The target was a phage antirepressor KilAC domain-containing protein from Eubacteriales.

Target sequence: MNQIASSKNSLLVREVAKVISKSNGIIIGEKRLYEKLRVWGLVFKNSTEPKQFAVEKGYLETVEGTRETSTGVFTYRTTRVTGKGQEYILKRLLKEEEEQLSMLS

Starting antibody Fv, numbered sequentially along each chain: VH: EVQLLESGGGLVQPGGSLRLSCAASGLTFGIKAMTWVRQAPGKGLEWVSGIEGSNGNTYYADSVKGRFTISRDNSKNTLYLQMNSLRAEDTAVYYCAKVVEPLLVFYYWGQGTLVTVSS VL: DIQMTQSPSSLSASVGDRVTITCRSSQGTLYGFAWYQQKPEKAPQSLIYALFVLKSGVPSRFSGSGSGTDFTLTISNLQPEDFATYYCQQERGNLFTFGGGTKVEIK

Co-folded model of the target and the binder:
Amino acid sequence: MNQIASSKNSLLVREVAKVISKSNGIIIGEKRLYEKLRVWGLVFKNSTEPKQFAVEKGYLETVEGTRETSTGVFTYRTTRVTGKGQEYILKRLLKEEEEQLSMLS
Amino acid sequence: EVQLLESGGGLVQPGGSLRLSCAASGLTFGIKAMTWVRQAPGKGLEWVSGIEGSNGNTYYADSVKGRFTISRDNSKNTLYLQMNSLRAEDTAVYYCAKVVEPLLVFYYWGQGTLVTVSS
Amino acid sequence: DIQMTQSPSSLSASVGDRVTITCRSSQGTLYGFAWYQQKPEKAPQSLIYALFVLKSGVPSRFSGSGSGTDFTLTISNLQPEDFATYYCQQERGNLFTFGGGTKVEIK
């Protein structure tokens, strides 16, 4: 499997979900995290593709790779979360927890 | 508005016992995760004990382990600290605080209750 | 238990100054780190949680940063209401440890 480029310390969205769940105890899986990214305007609706804003801010990136199968070589694109993106996501999830606390009290 | 009110402090002799209470109001889902923090006169903050929101597991600083017991009564929205075998170094203002577990922070604090351990 | 060294223990500053308070921990953490402010005769108040996130209502002149075992609180453009004692706090394994405190006094 060949990749064209990726930034250091970037993670797949499912890996980010695992890190956040382990470190802060927020129960969130890959599907729910993508739903948040779409609501927040970082990813296109019905897609895993980053929006331009997320790329320009350095939160998300797309990495191309290739895969060899019995019928040929195919390219694919994978969304990854940069270190800056990981902190942005964590901050935003935690602020949602804090806001929910103040609304309910 | 979330409010926490400690009570039960006072003067006690070394070796004695005291039970502190923390009455909570304004917590829609009950008291859940809570903690006790103490501050000796003129000194810094020292974490004493905590209780988890989900499973009710309890944790203690080494300085109080075996002598203090944290508990809660969710029907009364009240947190307790049973303090046994008290020593002069346990003299402090005792605060209860609400822990917001995803934030890992003591978000709401009571006003404190003074415990003095002296002959 | 985690050992926390907070420095300085006190400092004097003027309104408008930039001050930096540091904590060093015997064990690293990623986001189990918070800062508190305490004024005389009052309970502490949380300022910053998860290393760098400002609690709602805290002015943007407060900031938190750090990596590994070294953590800082910075107050830019110090205001009269910022003269207080500041504490760092680390969580690890469901145990909490406070730093020794830093008293910020008016010069």

All structures and outcomes described here were computed rather than measured, and remain unverified predictions.

## Trial 1: heavy-chain Leu103Glu

Leu103, in CDR-H3, rested against the target's helical Leu94 and Glu98. For predicted binding, Leu103Glu was strongly detrimental, and the starting design remained the current lead. The variant could not be placed reliably on the target. Glutamate probably spoiled a hydrophobic contact while bringing negative charge toward an acidic residue.

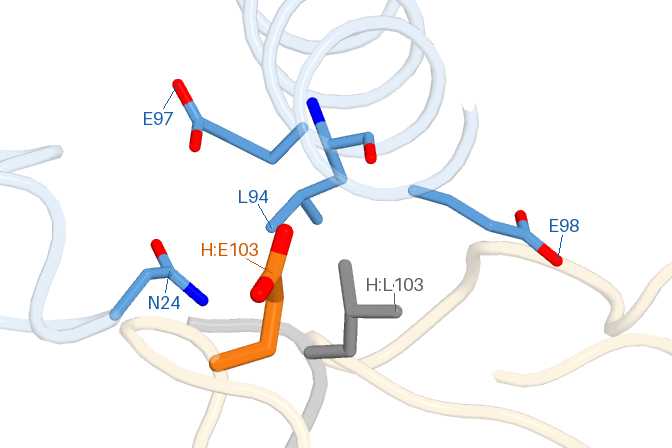
Heavy-chain Leu103Glu near target Leu94 and Glu98, with the old side chain gray, the new one orange and target residues blue. Dashes in these pictures mark polar contacts in a single prediction; only those that persist from model to model count as bonds in the text.

## Trial 2: light-chain Leu54Phe

Leu54, in CDR-L2, hydrogen-bonded through its backbone to target Lys95. Under Leu54Phe, modelled binding was far worse than the current lead's. No dependable pose emerged. A backbone bond does not explain this, though the bulky ring may have distorted the loop.

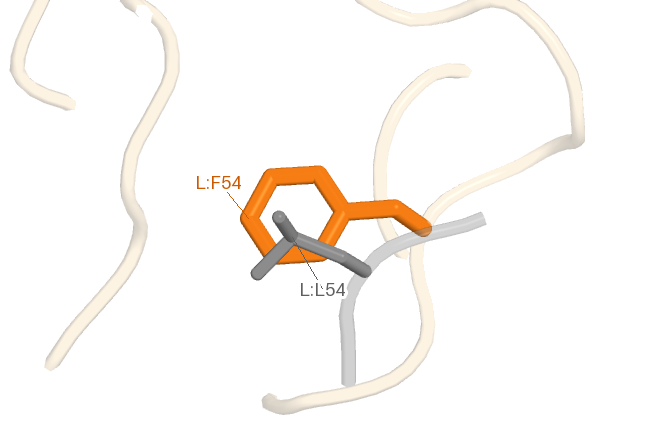
Light-chain Leu54Phe, with no target residue near enough to draw.

## Trial 3: light-chain Ser56Asn

Ser56, in CDR-L2, hydrogen-bonded to target Lys95 and Glu98. Engineered into the current lead, Ser56Asn tightened predicted binding and was carried forward. Asparagine kept a bond to Lys95 and the backbone bond to Glu98, packed against Glu98, and switched a side-chain bond from Glu98 to Glu99. Its longer amide, both donor and acceptor, likely suited this patch of mixed charges.

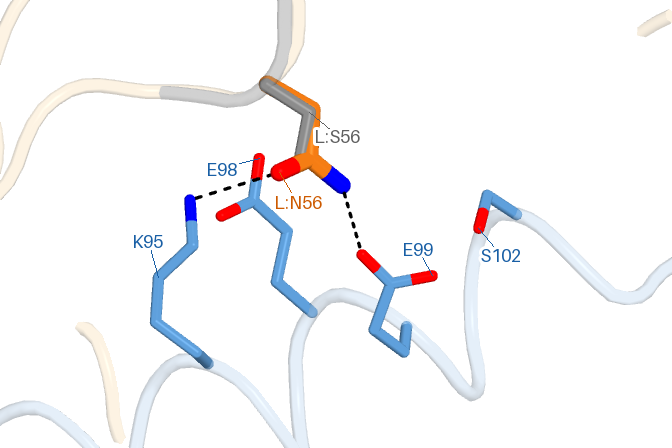
Light-chain Ser56Asn with target Lys95, Glu98 and Glu99.

## Trial 4: heavy-chain Pro102Lys

Pro102, in CDR-H3, lay against target Ile26 and Glu97, with a backbone hydrogen bond to Asn24. Against the current lead, the predicted advantage went to Pro102Lys, which was adopted. Lysine retained those contacts and added a salt bridge to Glu97, while light-chain Phe52 traded target Lys91 for Leu90. The lysine stem probably replaced proline's packing as its tip supplied a complementary charge.

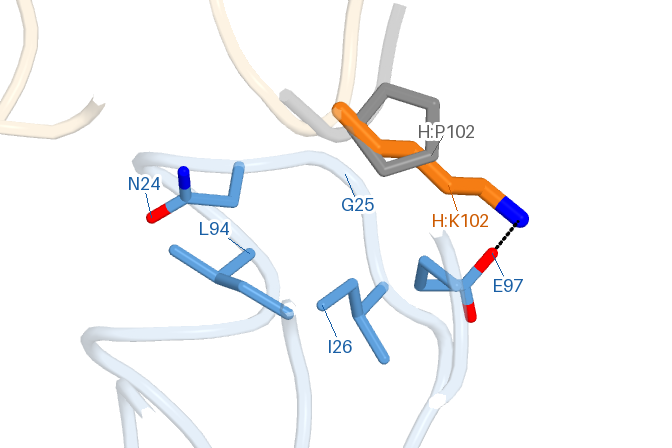
Heavy-chain Pro102Lys with target Asn24, Ile26 and Glu97.

## Trial 5: heavy-chain Tyr107Ile

Tyr107, in CDR-H3, hydrogen-bonded to target Glu98 and packed against Glu98 and Leu101. The Tyr107Ile variant was predicted to lose much of the current lead's affinity. Its position on the target became uncertain. Short, branched isoleucine presumably could replace neither the flat ring nor its hydroxyl.

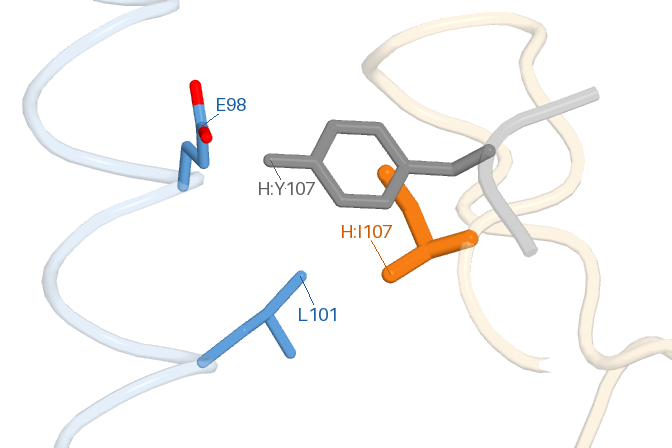
Heavy-chain Tyr107Ile with target Glu98 and Leu101.

## Trial 6: heavy-chain Lys102Glu

Lys102 paired with target Glu97, touched Ile26 and made the backbone bond to Asn24. For computed binding, Lys102Glu was severely detrimental, so lysine stayed. The model found no convincing arrangement of the complex. Reversing the charge likely turned attraction to Glu97 into repulsion.

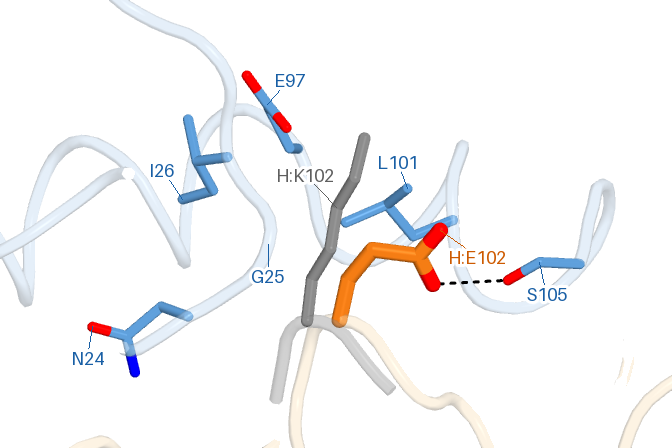
Heavy-chain Lys102Glu with target Asn24, Ile26 and Glu97.

## Trial 7: light-chain Asn56Lys

Asn56 hydrogen-bonded to target Lys95, Glu98 and Glu99. Under Asn56Lys, predicted binding was worse, and the current lead stood. Lysine formed a salt bridge with Glu99 and kept the backbone bond to Glu98, but lost the Lys95 bond and the packing on Glu98. Heavy-chain Thr28 and Lys102 also lost their bonds to target Leu104 and Asn24, respectively. Unlike serine or asparagine, lysine cannot accept a side-chain hydrogen bond from Lys95, and may have repelled it.

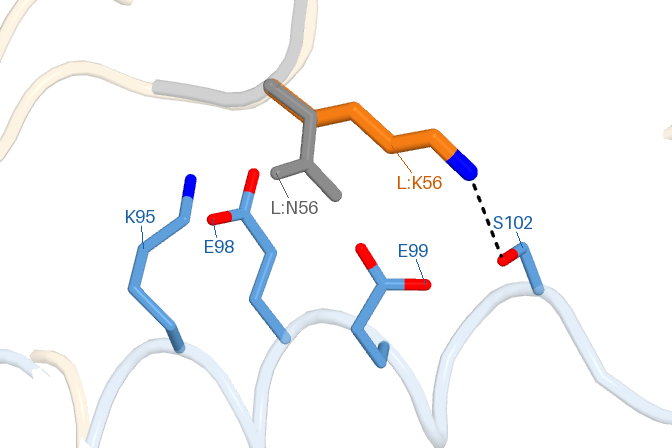
Light-chain Asn56Lys with target Lys95, Glu98 and Glu99.

## Trial 8: light-chain Phe52His

Phe52, in CDR-L2, leaned on the target helix at Glu87 and Leu90. Introduced into the current lead, Phe52His greatly loosened modelled binding and was dropped. Histidine made no lasting contact, and heavy-chain Lys102 lost its bond to target Asn24. The smaller, more polar ring probably covered Leu90 poorly.

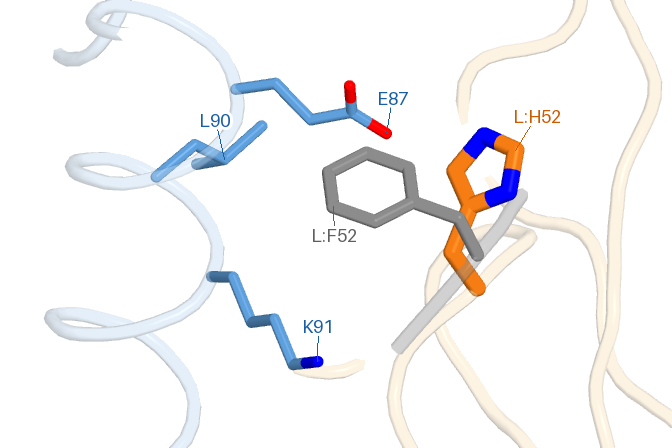
Light-chain Phe52His with target Glu87, Leu90 and Lys91.

## Trial 9: heavy-chain Tyr107Gln

Tyr107 spanned target Glu98 and Leu101, hydrogen-bonding to the former. Between Tyr107Gln and the current lead, predicted binding favored the lead by a wide margin. Glutamine did not engage the target steadily, although light-chain Phe52 regained target Lys91. As with isoleucine, the missing ring was the likely problem, and a flexible polar group did not compensate.

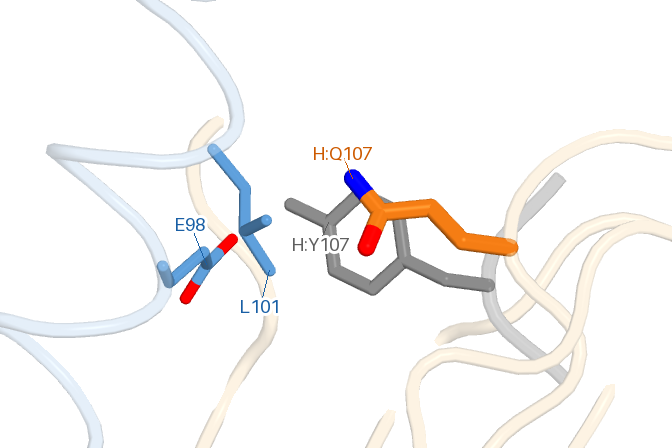
Heavy-chain Tyr107Gln with target Glu98 and Leu101.

## Trial 10: heavy-chain Tyr107Phe

This replacement removed only the hydroxyl through which Tyr107 bonded to target Glu98. The Tyr107Phe variant was expected to lose affinity, and tyrosine was retained. Phenylalanine still packed against Glu98 and Leu101, but the hydrogen bond vanished, as did those from heavy-chain Lys102 to target Asn24 and light-chain Asn56 to target Glu99. The setback was smaller than with isoleucine or glutamine, suggesting that ring and hydroxyl both contributed.

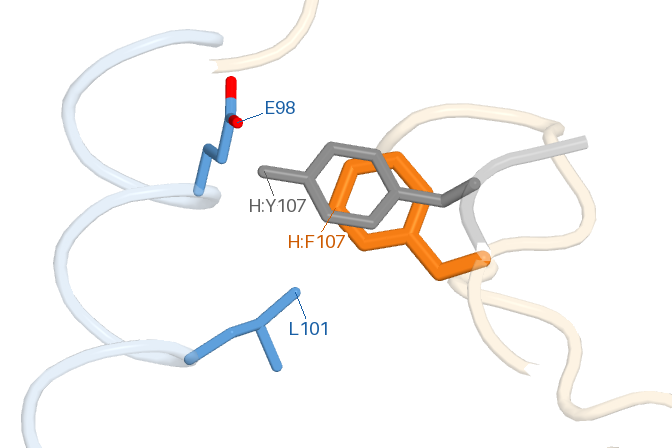
Heavy-chain Tyr107Phe with target Glu98 and Leu101.

## Trial 11: heavy-chain Thr28Ser

Thr28, in CDR-H1, touched target Leu104 and hydrogen-bonded to its backbone. For predicted binding, Thr28Ser was about neutral, leaving the current lead in place. Serine kept the bond but lost the packing, so threonine's methyl group apparently added little.

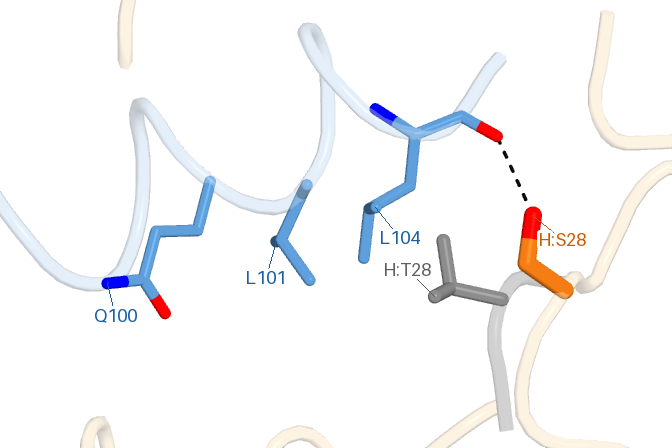
Heavy-chain Thr28Ser with target Gln100, Leu101 and Leu104.

## Trial 12: heavy-chain Leu104Arg

The heavy chain's own Leu104, in CDR-H3, only grazed target Ser23 and Asn24. Under Leu104Arg, computed binding was better, and the variant became the current lead. Arginine hydrogen-bonded to the backbone of Ser23. Light-chain Phe52 regained target Lys91, while heavy-chain Thr28 lost its bond to target Leu104. The long donor side chain probably reached a carbonyl near the end of a helix, where leucine had little to offer.

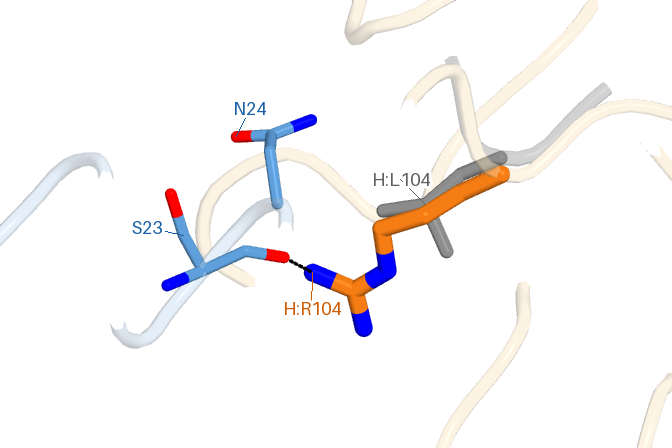
Heavy-chain Leu104Arg with target Ser23 and Asn24.

## Trial 13: heavy-chain Tyr108Phe

Tyr108, in CDR-H3, merely brushed target Leu101 at this stage. Built into the current lead, Tyr108Phe roughly preserved predicted binding but was not adopted. Phenylalanine had no persistent target contact. This hydroxyl, unlike that of neighboring Tyr107, seemed dispensable.

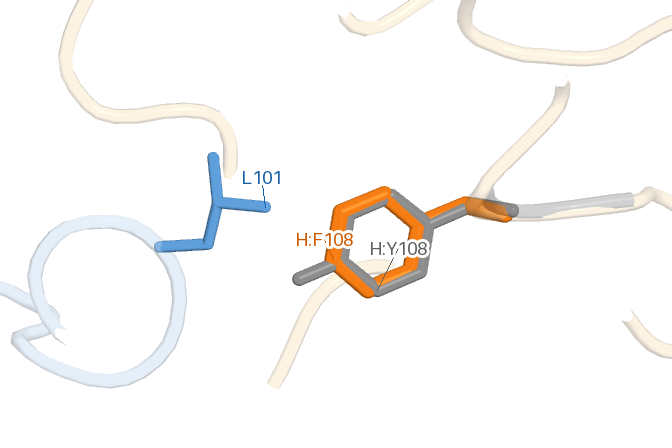
Heavy-chain Tyr108Phe with target Leu101.

## Trial 14: heavy-chain Leu27Thr

Leu27, in CDR-H1, had no stable contact with the target. Against Leu27Thr, the current lead held the advantage in modelled binding and was kept. Threonine likewise stayed clear of the target, but heavy-chain Lys102 lost its bond to target Asn24. Direct contacts did not explain the result; leucine may have supported the shape of the heavy-chain loops.

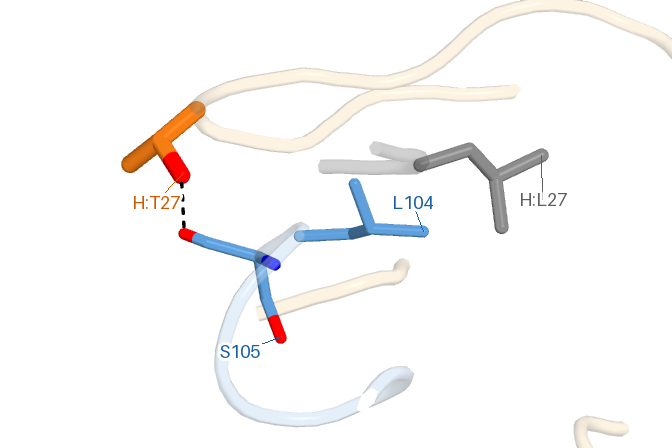
Heavy-chain Leu27Thr near target Leu104 and Ser105, with the old binder laid onto the new pose.

## Trial 15: light-chain Phe33Leu

Phe33, in CDR-L1, did not touch the target consistently. The Phe33Leu variant was predicted to keep about the same affinity, and the current lead was unchanged. Leucine made no regular contact either, and presumably filled the same hydrophobic role within the antibody.

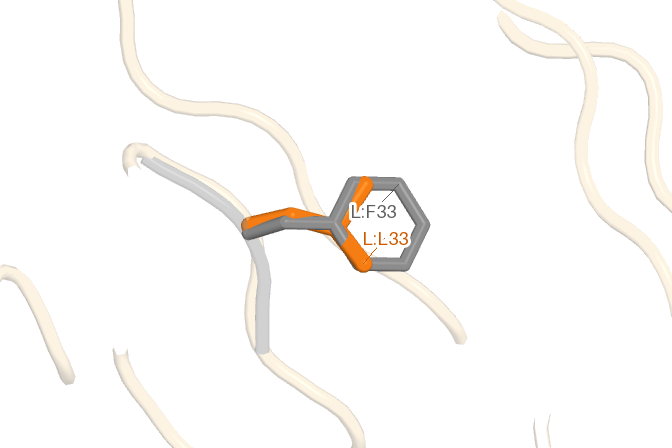
Light-chain Phe33Leu, with no target residue within drawing range.

## Trial 16: light-chain Leu54Ser

Leu54 still held target Lys95 through a backbone hydrogen bond. For expected binding, Leu54Ser was essentially neutral and was not carried forward. Serine kept the bond. Set beside the phenylalanine result, this suggested that the position tolerated a smaller side chain but not a bulky ring.

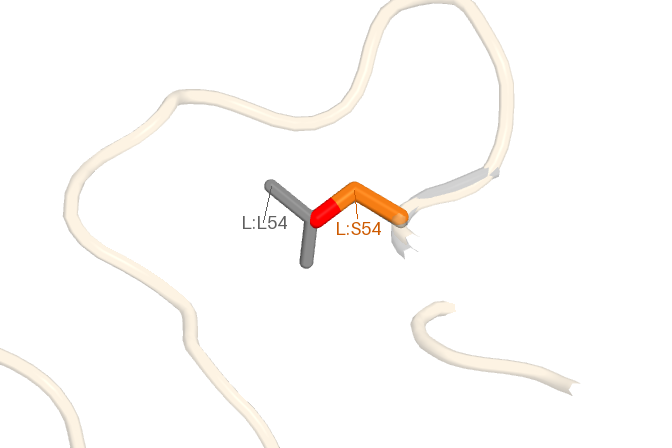
Light-chain Leu54Ser, with no target residue close enough to show.

## The final design

The best design came from trial 12 and carried light-chain Ser56Asn with heavy-chain Pro102Lys + Leu104Arg. It was predicted to bind far better than the starting design, with a confidently modelled interface.

Final sequence: VH: EVQLLESGGGLVQPGGSLRLSCAASGLTFGIKAMTWVRQAPGKGLEWVSGIEGSNGNTYYADSVKGRFTISRDNSKNTLYLQMNSLRAEDTAVYYCAKVVEKLRVFYYWGQGTLVTVSS VL: DIQMTQSPSSLSASVGDRVTITCRSSQGTLYGFAWYQQKPEKAPQSLIYALFVLKNGVPSRFSGSGSGTDFTLTISNLQPEDFATYYCQQERGNLFTFGGGTKVEIK

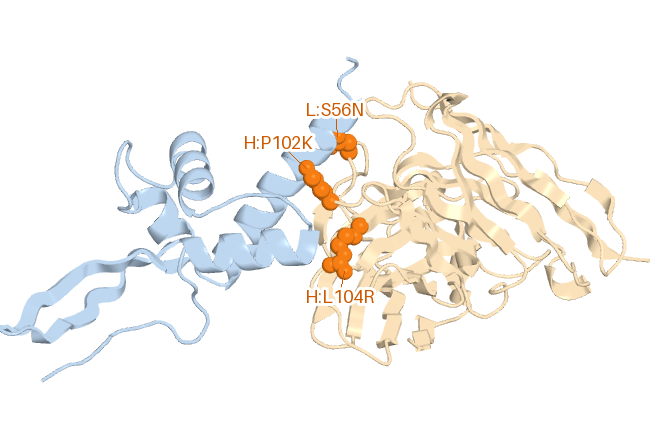
The final complex, with the target pale blue, the binder pale orange and side chains that differ from the start as orange spheres.

## What the target wanted

The predictions favored a binder that covered the target helix from Glu87 to Leu101 and also reached Ser23, Asn24 and Ile26. On the heavy chain, they favored a positive residue at 102 facing Glu97, hydrophobic leucine at 103 against Leu94, a long hydrogen-bond donor at 104 for the Ser23 backbone, and tyrosine at 107 for Glu98 and Leu101.

On the light chain, they favored a hydrophobic ring at 52 over Leu90 and a neutral amide at 56 between Lys95 and Glu99, while position 54 contributed through its backbone. Light-chain Leu30, Tyr31, Tyr49 and Val53 and heavy-chain Val100 also made contacts, but their preferences were untested.

The predictions argued against acidic residues at heavy-chain 102 and 103, losing the ring or hydroxyl at heavy-chain 107, and threonine at heavy-chain 27. On the light chain, they disfavored histidine at 52, a bulky ring at 54 and lysine at 56, where a new salt bridge did not make up for the contacts lost.